# An antibody Fv against a Salmonella ankyrin repeat protein

The target is an ankyrin repeat domain-containing protein from Salmonella enterica.

Target sequence: MNQKLKNNDSHNLFRIKSSEELSKLLSTGTDINMLTSSGQNALFHCKYPELMKEMINAGININQTDTLDRNALFYTLFPETLSVLTEHGIDINHTDTLGRNAFFTLMTLNLPGY

Starting Fv, numbered sequentially along its heavy (H:) and light (L:) chains: VH: QVQLQESGPGLVKPSETLSLTCTVSGFTGTNYQSHWVRQAPGKGLEWLGVIDQDGITEYNTPFTSRLTISVDTSKNQFSLKLSSVTAADTAVYYCARGPNDVPEHWGQGTLVTVSS VL: EIVLTQSPDFQSVTPKEKVTITCRASQSVRGYLHWYQQKPDQSPKLLIKHASTLESGIPSRFSGSGSGTDFTLTINSLEAEDAATYYCQQYYYDPFTFGQGTKLEIK

Predicted starting complex, target first:
């Protein structure tokens, strides 16, 4: 009986906004570590600090790297989500294919909280 | 510098499909979102939907049955199709792009009139 | 969906004055709020991102503040070129929503 597992709920993992949505997706068997074509899991796409914590607690790979050898820290633009990642032990010294770390990339975007 | 330009027919008949393309030049980001926003004459701004670099979409609720946003990465374009249009869909349509839903770059907008 | 209510709807102001525009969200959007300026027949222009961060190239007389449900755009020493309609936008919840706009005219 695979009909519940064949709908497009897996695409929604990258756009969910709440813990209730996460719980529903996980209860249908959605793989929390599923990847986009660029090699990113849902942690790369989450801008919600509490949801980010719930994904980490549910076993998302915090050290996942994408096709540029970047972890989620490279793409976190806001202090609230940055704090969640660093408090949960993301590798702050990880370097991408150019040998640059996330703080070099974040400084070039001139973001709040820096 | 980054430029976005909307293109497509300025006049669409009721019940037909409104189709627009946004052409992007000079953008070098690898993690970004591409938005469609519209503004009826004399009215405020209305967000229609978004597509990201991986093709993941989200649509404003009233449009989920009529709206399709798609990308053509080989042409640096993303597109909007809105089916079954009425006069209420007459608006200036804008495309926009930026990282993490910060739409730093906007097109000039194109007026689409729905009329017989 | 999140309703953003701006105040005032319209204001006629004298150059050099300080102008304050408010945006109130129907529930918390944390800091996930942008401010835009739109002049007649132009596209919206991003002024302030994430409640308080000034976008590159925007004059320092513009500032943003607030979090949660109550946000403020401030223009110190208004200039004639600041005559425009101003919109707030939340991007914390889908669908993203805009305030109804605040039109500023110069006396």

All structures and binding outcomes here are predicted by computer, and none is measured.

## L:p.Tyr32Gln

In the starting design, the initial reference, L:Tyr32 of CDR-L1 rests against the target's Lys47 and Phe78 and hydrogen-bonds to the Lys47 backbone. With glutamine in its place, predicted binding is weaker. The variant cannot be placed reliably on the target, so its contacts are unknown. Glutamine probably cannot replace the broad surface of the ring.

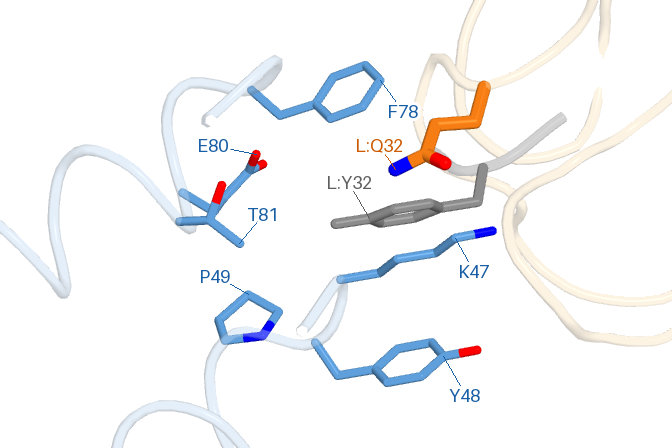
L:p.Tyr32Gln, with the old side chain gray, the new one orange, and target residues, including Lys47 and Phe78, blue. Throughout, dashed lines are the polar contacts of just the one model drawn; the discussion ignores those that don't recur across predictions.

## L:p.Arg30Ser

Serine replaces L:Arg30, a CDR-L1 residue lying against the target's Pro49. The variant is predicted to bind better and becomes the reference. The Fv repositions, and the serine hydrogen-bonds to target Glu80. H:Asp54 gains a bond to target Ser37 and L:His50 reaches target Leu111, although some packing is lost elsewhere. A short polar side chain may let the loop settle where arginine is too bulky.

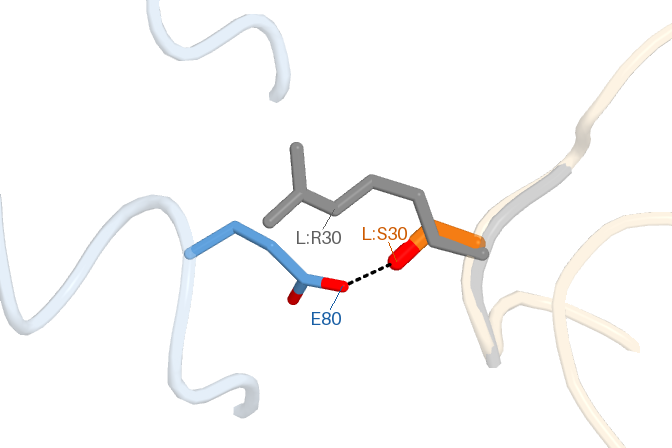
L:p.Arg30Ser beside target Glu80, with the old binder laid onto the new pose.

## H:p.Asp101Arg

H:Asp101 in CDR-H3 forms a salt bridge with the target's Lys47, and arginine reverses its charge. Predicted binding is greatly reduced. No dependable model of the complex emerges, but the likely cause is electrostatic: the lysine loses its partner and would face a larger, positive group.

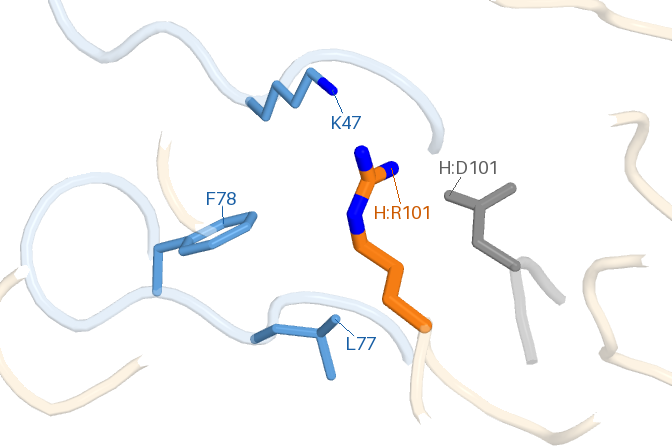
H:p.Asp101Arg with target Lys47, Leu77 and Phe78.

## H:p.Asp54His

This swap puts histidine at H:Asp54 of CDR-H2, which sits against the target's Thr36 and hydrogen-bonds to it and to Ser37. The variant underperforms in silico. In a shifted pose, histidine still touches Thr36 and bonds to Ser37, but the Thr36 hydrogen bond is gone. A compact carboxylate seems better suited than a ring to accepting bonds from neighboring hydroxyls.

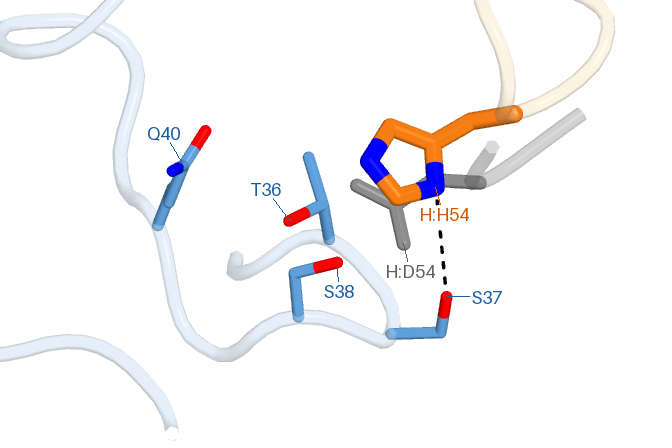
H:p.Asp54His with target Thr36, Ser37, Ser38 and Gln40.

## L:p.Gly31Val/L:p.Tyr93Trp

Valine replaces L:Gly31 in CDR-L1, which only grazes the target's Phe78, and tryptophan replaces L:Tyr93 in CDR-L3, which lies against target Lys17 and Tyr48. The pair is predicted to bind worse. Valine adds no real contact, while tryptophan keeps Tyr48 and loses Lys17. As the Fv moves, H:Glu58 pairs with Lys17 and L:Tyr92 leaves target Lys47. Added bulk may disturb the fit, but neither swap can be blamed individually.

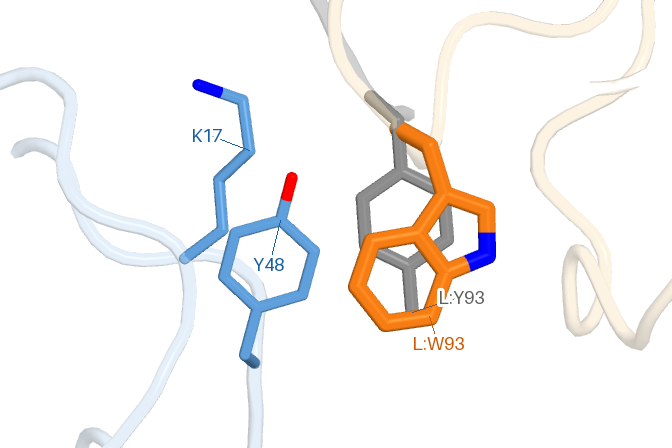
L:p.Tyr93Trp with target Lys17 and Tyr48.

## L:p.Tyr91Phe

L:Tyr91 in CDR-L3 hydrogen-bonds through its backbone to the target's Lys47, and phenylalanine removes only its side-chain hydroxyl. Predicted binding is reduced. The backbone bond survives, and H:Ile56 takes over from H:Glu58 against target Arg15. These contacts do not explain the loss.

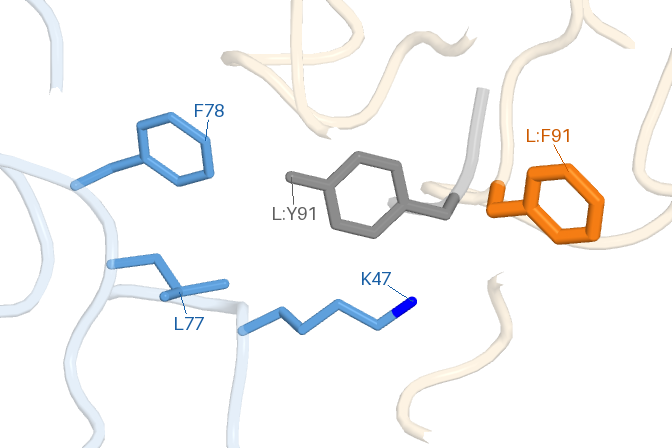
L:p.Tyr91Phe with target Lys47, Leu77 and Phe78.

## L:p.Tyr91Leu

The same tyrosine, with its backbone bond to target Lys47, now gives way to a branched, aliphatic leucine. Predicted binding is essentially unchanged, and the reference keeps tyrosine. The bond persists through a shift in pose, and the backbone of L:Tyr92 also bonds to Lys47. An aromatic ring appears dispensable here.

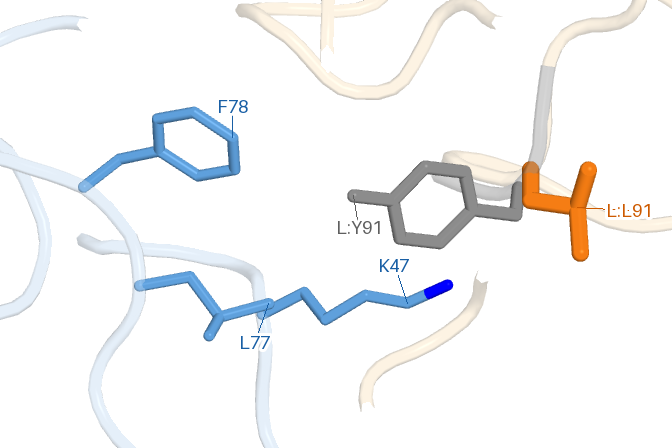
L:p.Tyr91Leu with target Lys47, Leu77 and Phe78.

## L:p.Glu55Gln

L:Glu55 in CDR-L2 has no lasting contact with the target, and glutamine preserves its shape while removing its charge. Predicted binding is much stronger, making this variant the reference. Glutamine does not engage the target either, but nearby L:Thr53 now meets target Leu109, while H:Glu58 leaves target Arg15. Removing the charge may improve the electrostatics or the seating of the loop, though the contacts alone hardly account for so large a gain.

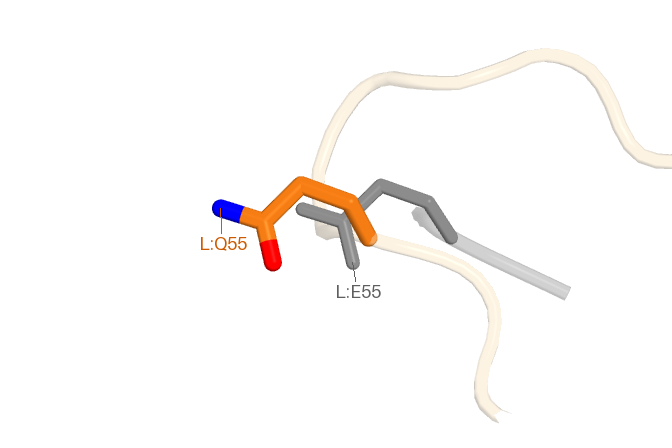
L:p.Glu55Gln, with no target residue close enough to be drawn.

## L:p.Asp94Glu

In this reference, L:Asp94 of CDR-L3 makes a salt bridge with the target's Arg15. Glutamate lengthens it by a methylene group. The variant is predicted to bind far worse. The acid pairs with target Lys17 instead, and the heavy chain loses the links of H:Asn31 to target Gln40, H:Asp54 to the target's Ser37 backbone, and H:Asp101 to Arg15. The placement of the charge apparently matters as well as its sign.

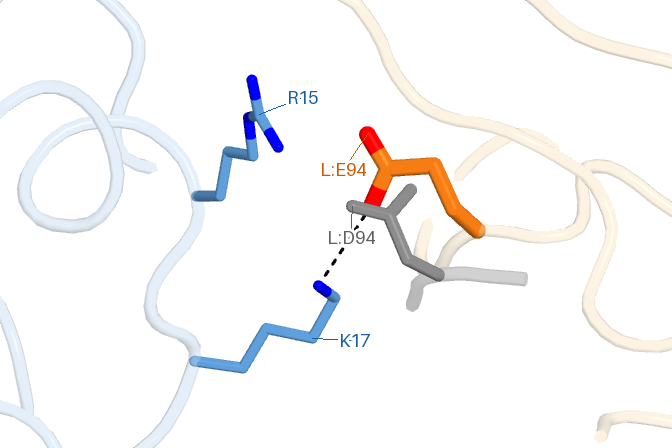
L:p.Asp94Glu with target Arg15 and Lys17.

## L:p.His50Leu

Leucine replaces L:His50, a CDR-L2 residue nestled against the target's Leu77 and Leu111. The result is weaker predicted binding. Leucine trades those partners for target Phe78, and the pose changes, rearranging the heavy chain's hydrogen bonds to the target loop around Ser37. Hydrophobicity alone seems insufficient for this nonpolar patch, and shape may count too.

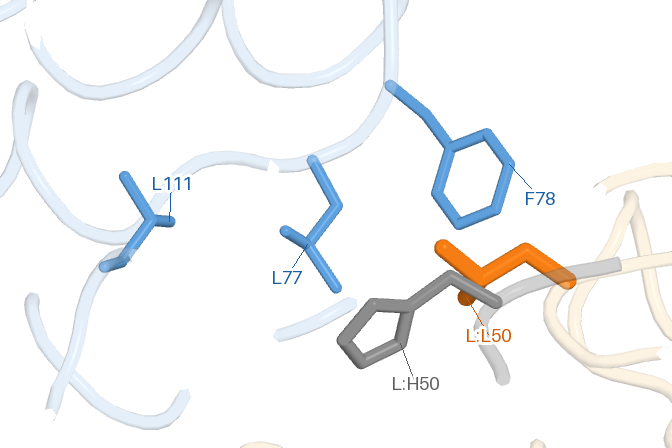
L:p.His50Leu with target Leu77, Phe78 and Leu111.

## H:p.Asn31Ser/H:p.Asp54His

H:Asn31 in CDR-H1, hydrogen-bonded to the target's Gln40, becomes serine. H:Asp54, which touches target Thr36 and bonds to the side chain and backbone of Ser37, becomes histidine. The combination underperforms the reference in silico. In the altered pose, serine has no stable partner, and histidine lies against Thr36 and Ser37 without hydrogen bonding. Lost polar contacts are the probable cause. Since histidine alone is unfavorable in an earlier reference, the serine's share is uncertain.

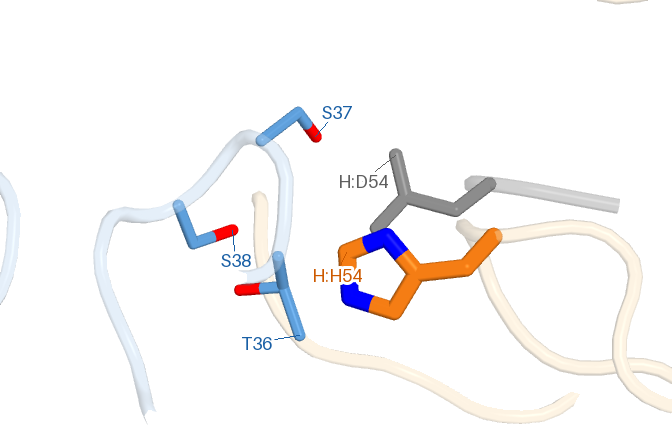
H:p.Asp54His with target Thr36, Ser37 and Ser38.

## H:p.Thr30Pro/H:p.Thr57Lys

Proline replaces H:Thr30 in CDR-H1, and lysine replaces H:Thr57 in CDR-H2. The threonines merely brush the target's Ser38 and Asn12, respectively. Predicted binding is improved, and both swaps enter the reference.

Proline settles against target Leu68, whereas lysine only skims target Arg15. The Fv shifts, and H:Asp54 exchanges its bond to the target's Ser37 backbone for bonds to Thr36 and Ser38. Meanwhile, H:Asp101 loses Arg15 and L:His50 loses target Leu77. The new packing and richer hydrogen bonding plausibly outweigh these losses, but neither swap is tested alone.

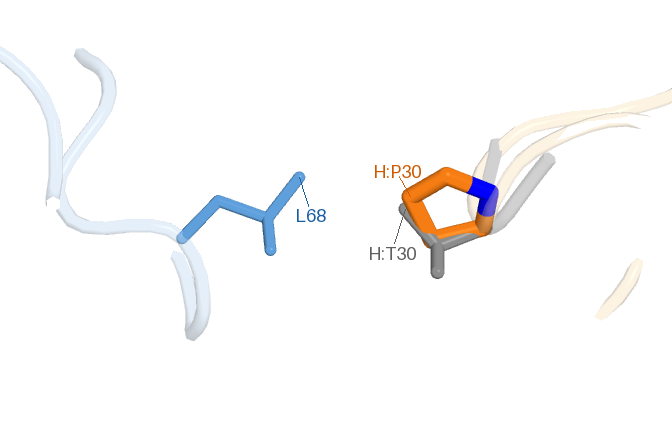
H:p.Thr30Pro beside target Leu68, with the old binder laid onto the new pose.

## L:p.Asp94Glu with H:Pro30 and H:Lys57 present

L:Asp94 still pairs with the target's Arg15 in the updated reference, and is again exchanged for glutamate. Predicted binding is much weaker. This time glutamate bridges to both Arg15 and target Lys17, while H:Asp54 loses its packing against target Ser38 and H:Asn100 leaves target Leu77. Loss of the Arg15 bridge therefore cannot explain both glutamate variants. Each loosens heavy-chain contacts, suggesting that the longer acid disturbs the fit across the interface.

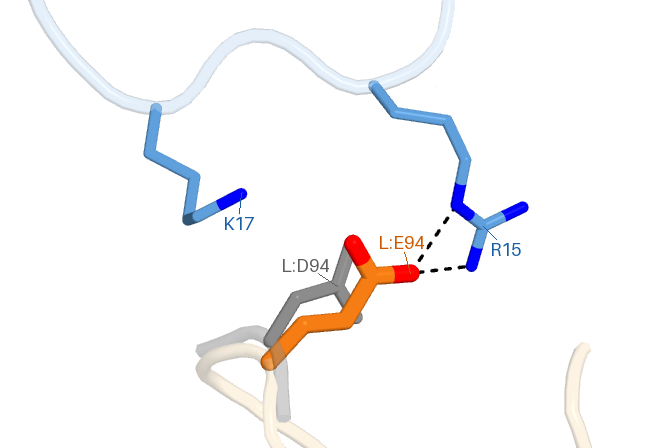
L:p.Asp94Glu beside target Arg15 and Lys17.

## L:p.Tyr91Ser

Serine removes most of the bulk of L:Tyr91, whose backbone remains bonded to the target's Lys47. The variant performs about as well as the reference in silico and is not carried forward. The bond holds, and L:Tyr32 and L:His50 both gain contact with target Leu77, perhaps compensating for the missing ring.

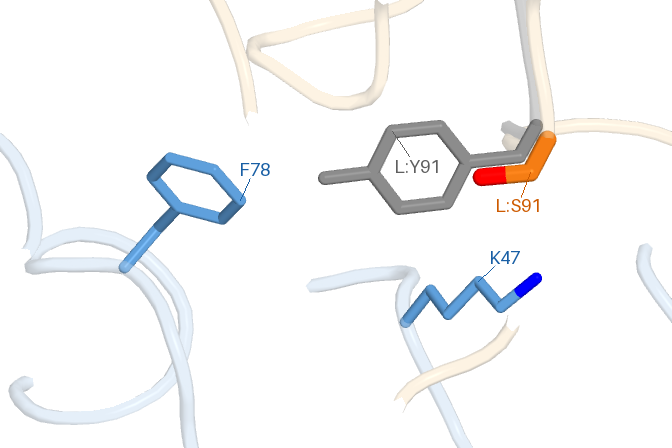
L:p.Tyr91Ser with target Lys47 and Phe78.

## L:p.Tyr91Gln

Glutamine places a flexible amide at L:Tyr91, the backbone partner of target Lys47. This variant is predicted to bind worse. The backbone bond is again intact, but L:His50 trades target Leu111 for Leu77, H:Asn100 leaves Leu77, and H:Asn31 loses its bond to target Gln40. The cost may be indirect, as no simple rule of size or polarity separates glutamine and phenylalanine from the tolerated leucine and serine.

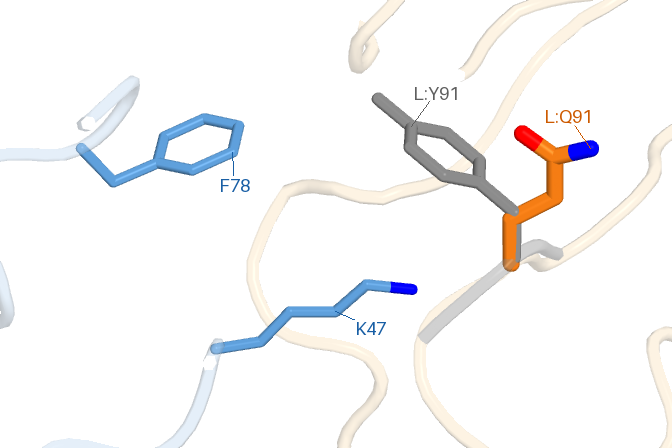
L:p.Tyr91Gln with target Lys47 and Phe78.

## L:p.His50Ile

L:His50, now lying against the target's Phe78, Leu111 and Pro112, is swapped for isoleucine. Predicted binding stays about level, and histidine is retained. Isoleucine gives up Pro112 but holds Phe78 and Leu111 without moving the Fv. Keeping Leu111 and the pose may be what distinguishes it from leucine, although the two swaps are made in different references.

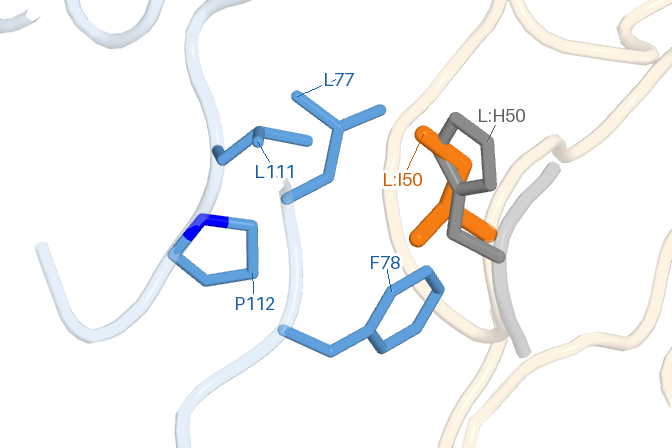
L:p.His50Ile with target Leu77, Phe78, Leu111 and Pro112.

## H:p.Asp54Gly

Glycine deletes the side chain of H:Asp54, which hydrogen-bonds to the target's Thr36, Ser37 and Ser38. The swap reduces predicted binding. Glycine makes no sustained contact, and in the shifted complex H:Pro30, H:Glu58 and H:Asn100 part from target Leu68, Arg15 and Leu77, respectively. H:Asn31 picks up a bond to Ser38, apparently too little to replace the aspartate as an anchor.

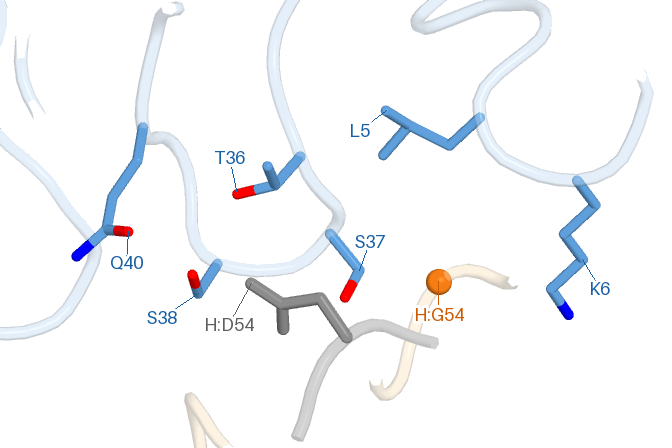
H:p.Asp54Gly with target residues including Thr36, Ser37, Ser38 and Gln40.

## The resulting design and the target's preferences

The best design carries L:p.Arg30Ser/L:p.Glu55Gln/H:p.Thr30Pro/H:p.Thr57Lys. It is predicted to bind far better than the starting Fv, and its interface is modelled with confidence.

Final sequence: VH: QVQLQESGPGLVKPSETLSLTCTVSGFTGPNYQSHWVRQAPGKGLEWLGVIDQDGIKEYNTPFTSRLTISVDTSKNQFSLKLSSVTAADTAVYYCARGPNDVPEHWGQGTLVTVSS VL: EIVLTQSPDFQSVTPKEKVTITCRASQSVSGYLHWYQQKPDQSPKLLIKHASTLQSGIPSRFSGSGSGTDFTLTINSLEAEDAATYYCQQYYYDPFTFGQGTKLEIK

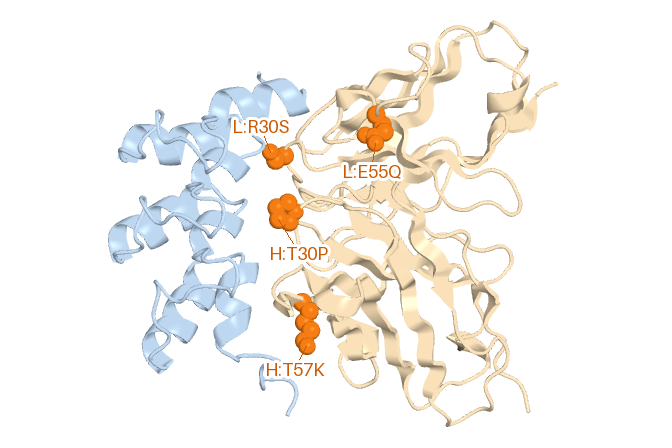
The whole final complex, with the target pale blue, the binder pale orange, and side chains that differ from the start as orange spheres.

The predictions favor short acidic side chains at the polar anchors: H:Asp101 for the target's Lys47, L:Asp94 for its Arg15, and H:Asp54 for its hydroxyl-rich Thr36–Ser38 loop. Beside that loop, the amide of H:Asn31 bonds to target Gln40 and Tyr75.

Around these anchors, they favor closely fitted packing. The ring of L:Tyr32 covers target Lys47 and Phe78, while L:Tyr92 and L:Tyr93 meet target Tyr48. Histidine or isoleucine at L:50 suits target Phe78 and Leu111, and H:Ile56 lies against the target helix bearing Phe14 and Arg15. L:91 bonds through its backbone and accepts tyrosine, leucine or serine.

At the margins, predicted binding benefits from a small polar serine at L:30, a neutral glutamine at L:55, and H:Pro30 together with H:Lys57. The predictions argue most strongly against reversing the charge at H:101 or lengthening the acid at L:94. They also disfavor histidine or glycine at H:54, glutamine at L:32, leucine at L:50, phenylalanine or glutamine at L:91, and enlarging L:31 and L:93 together.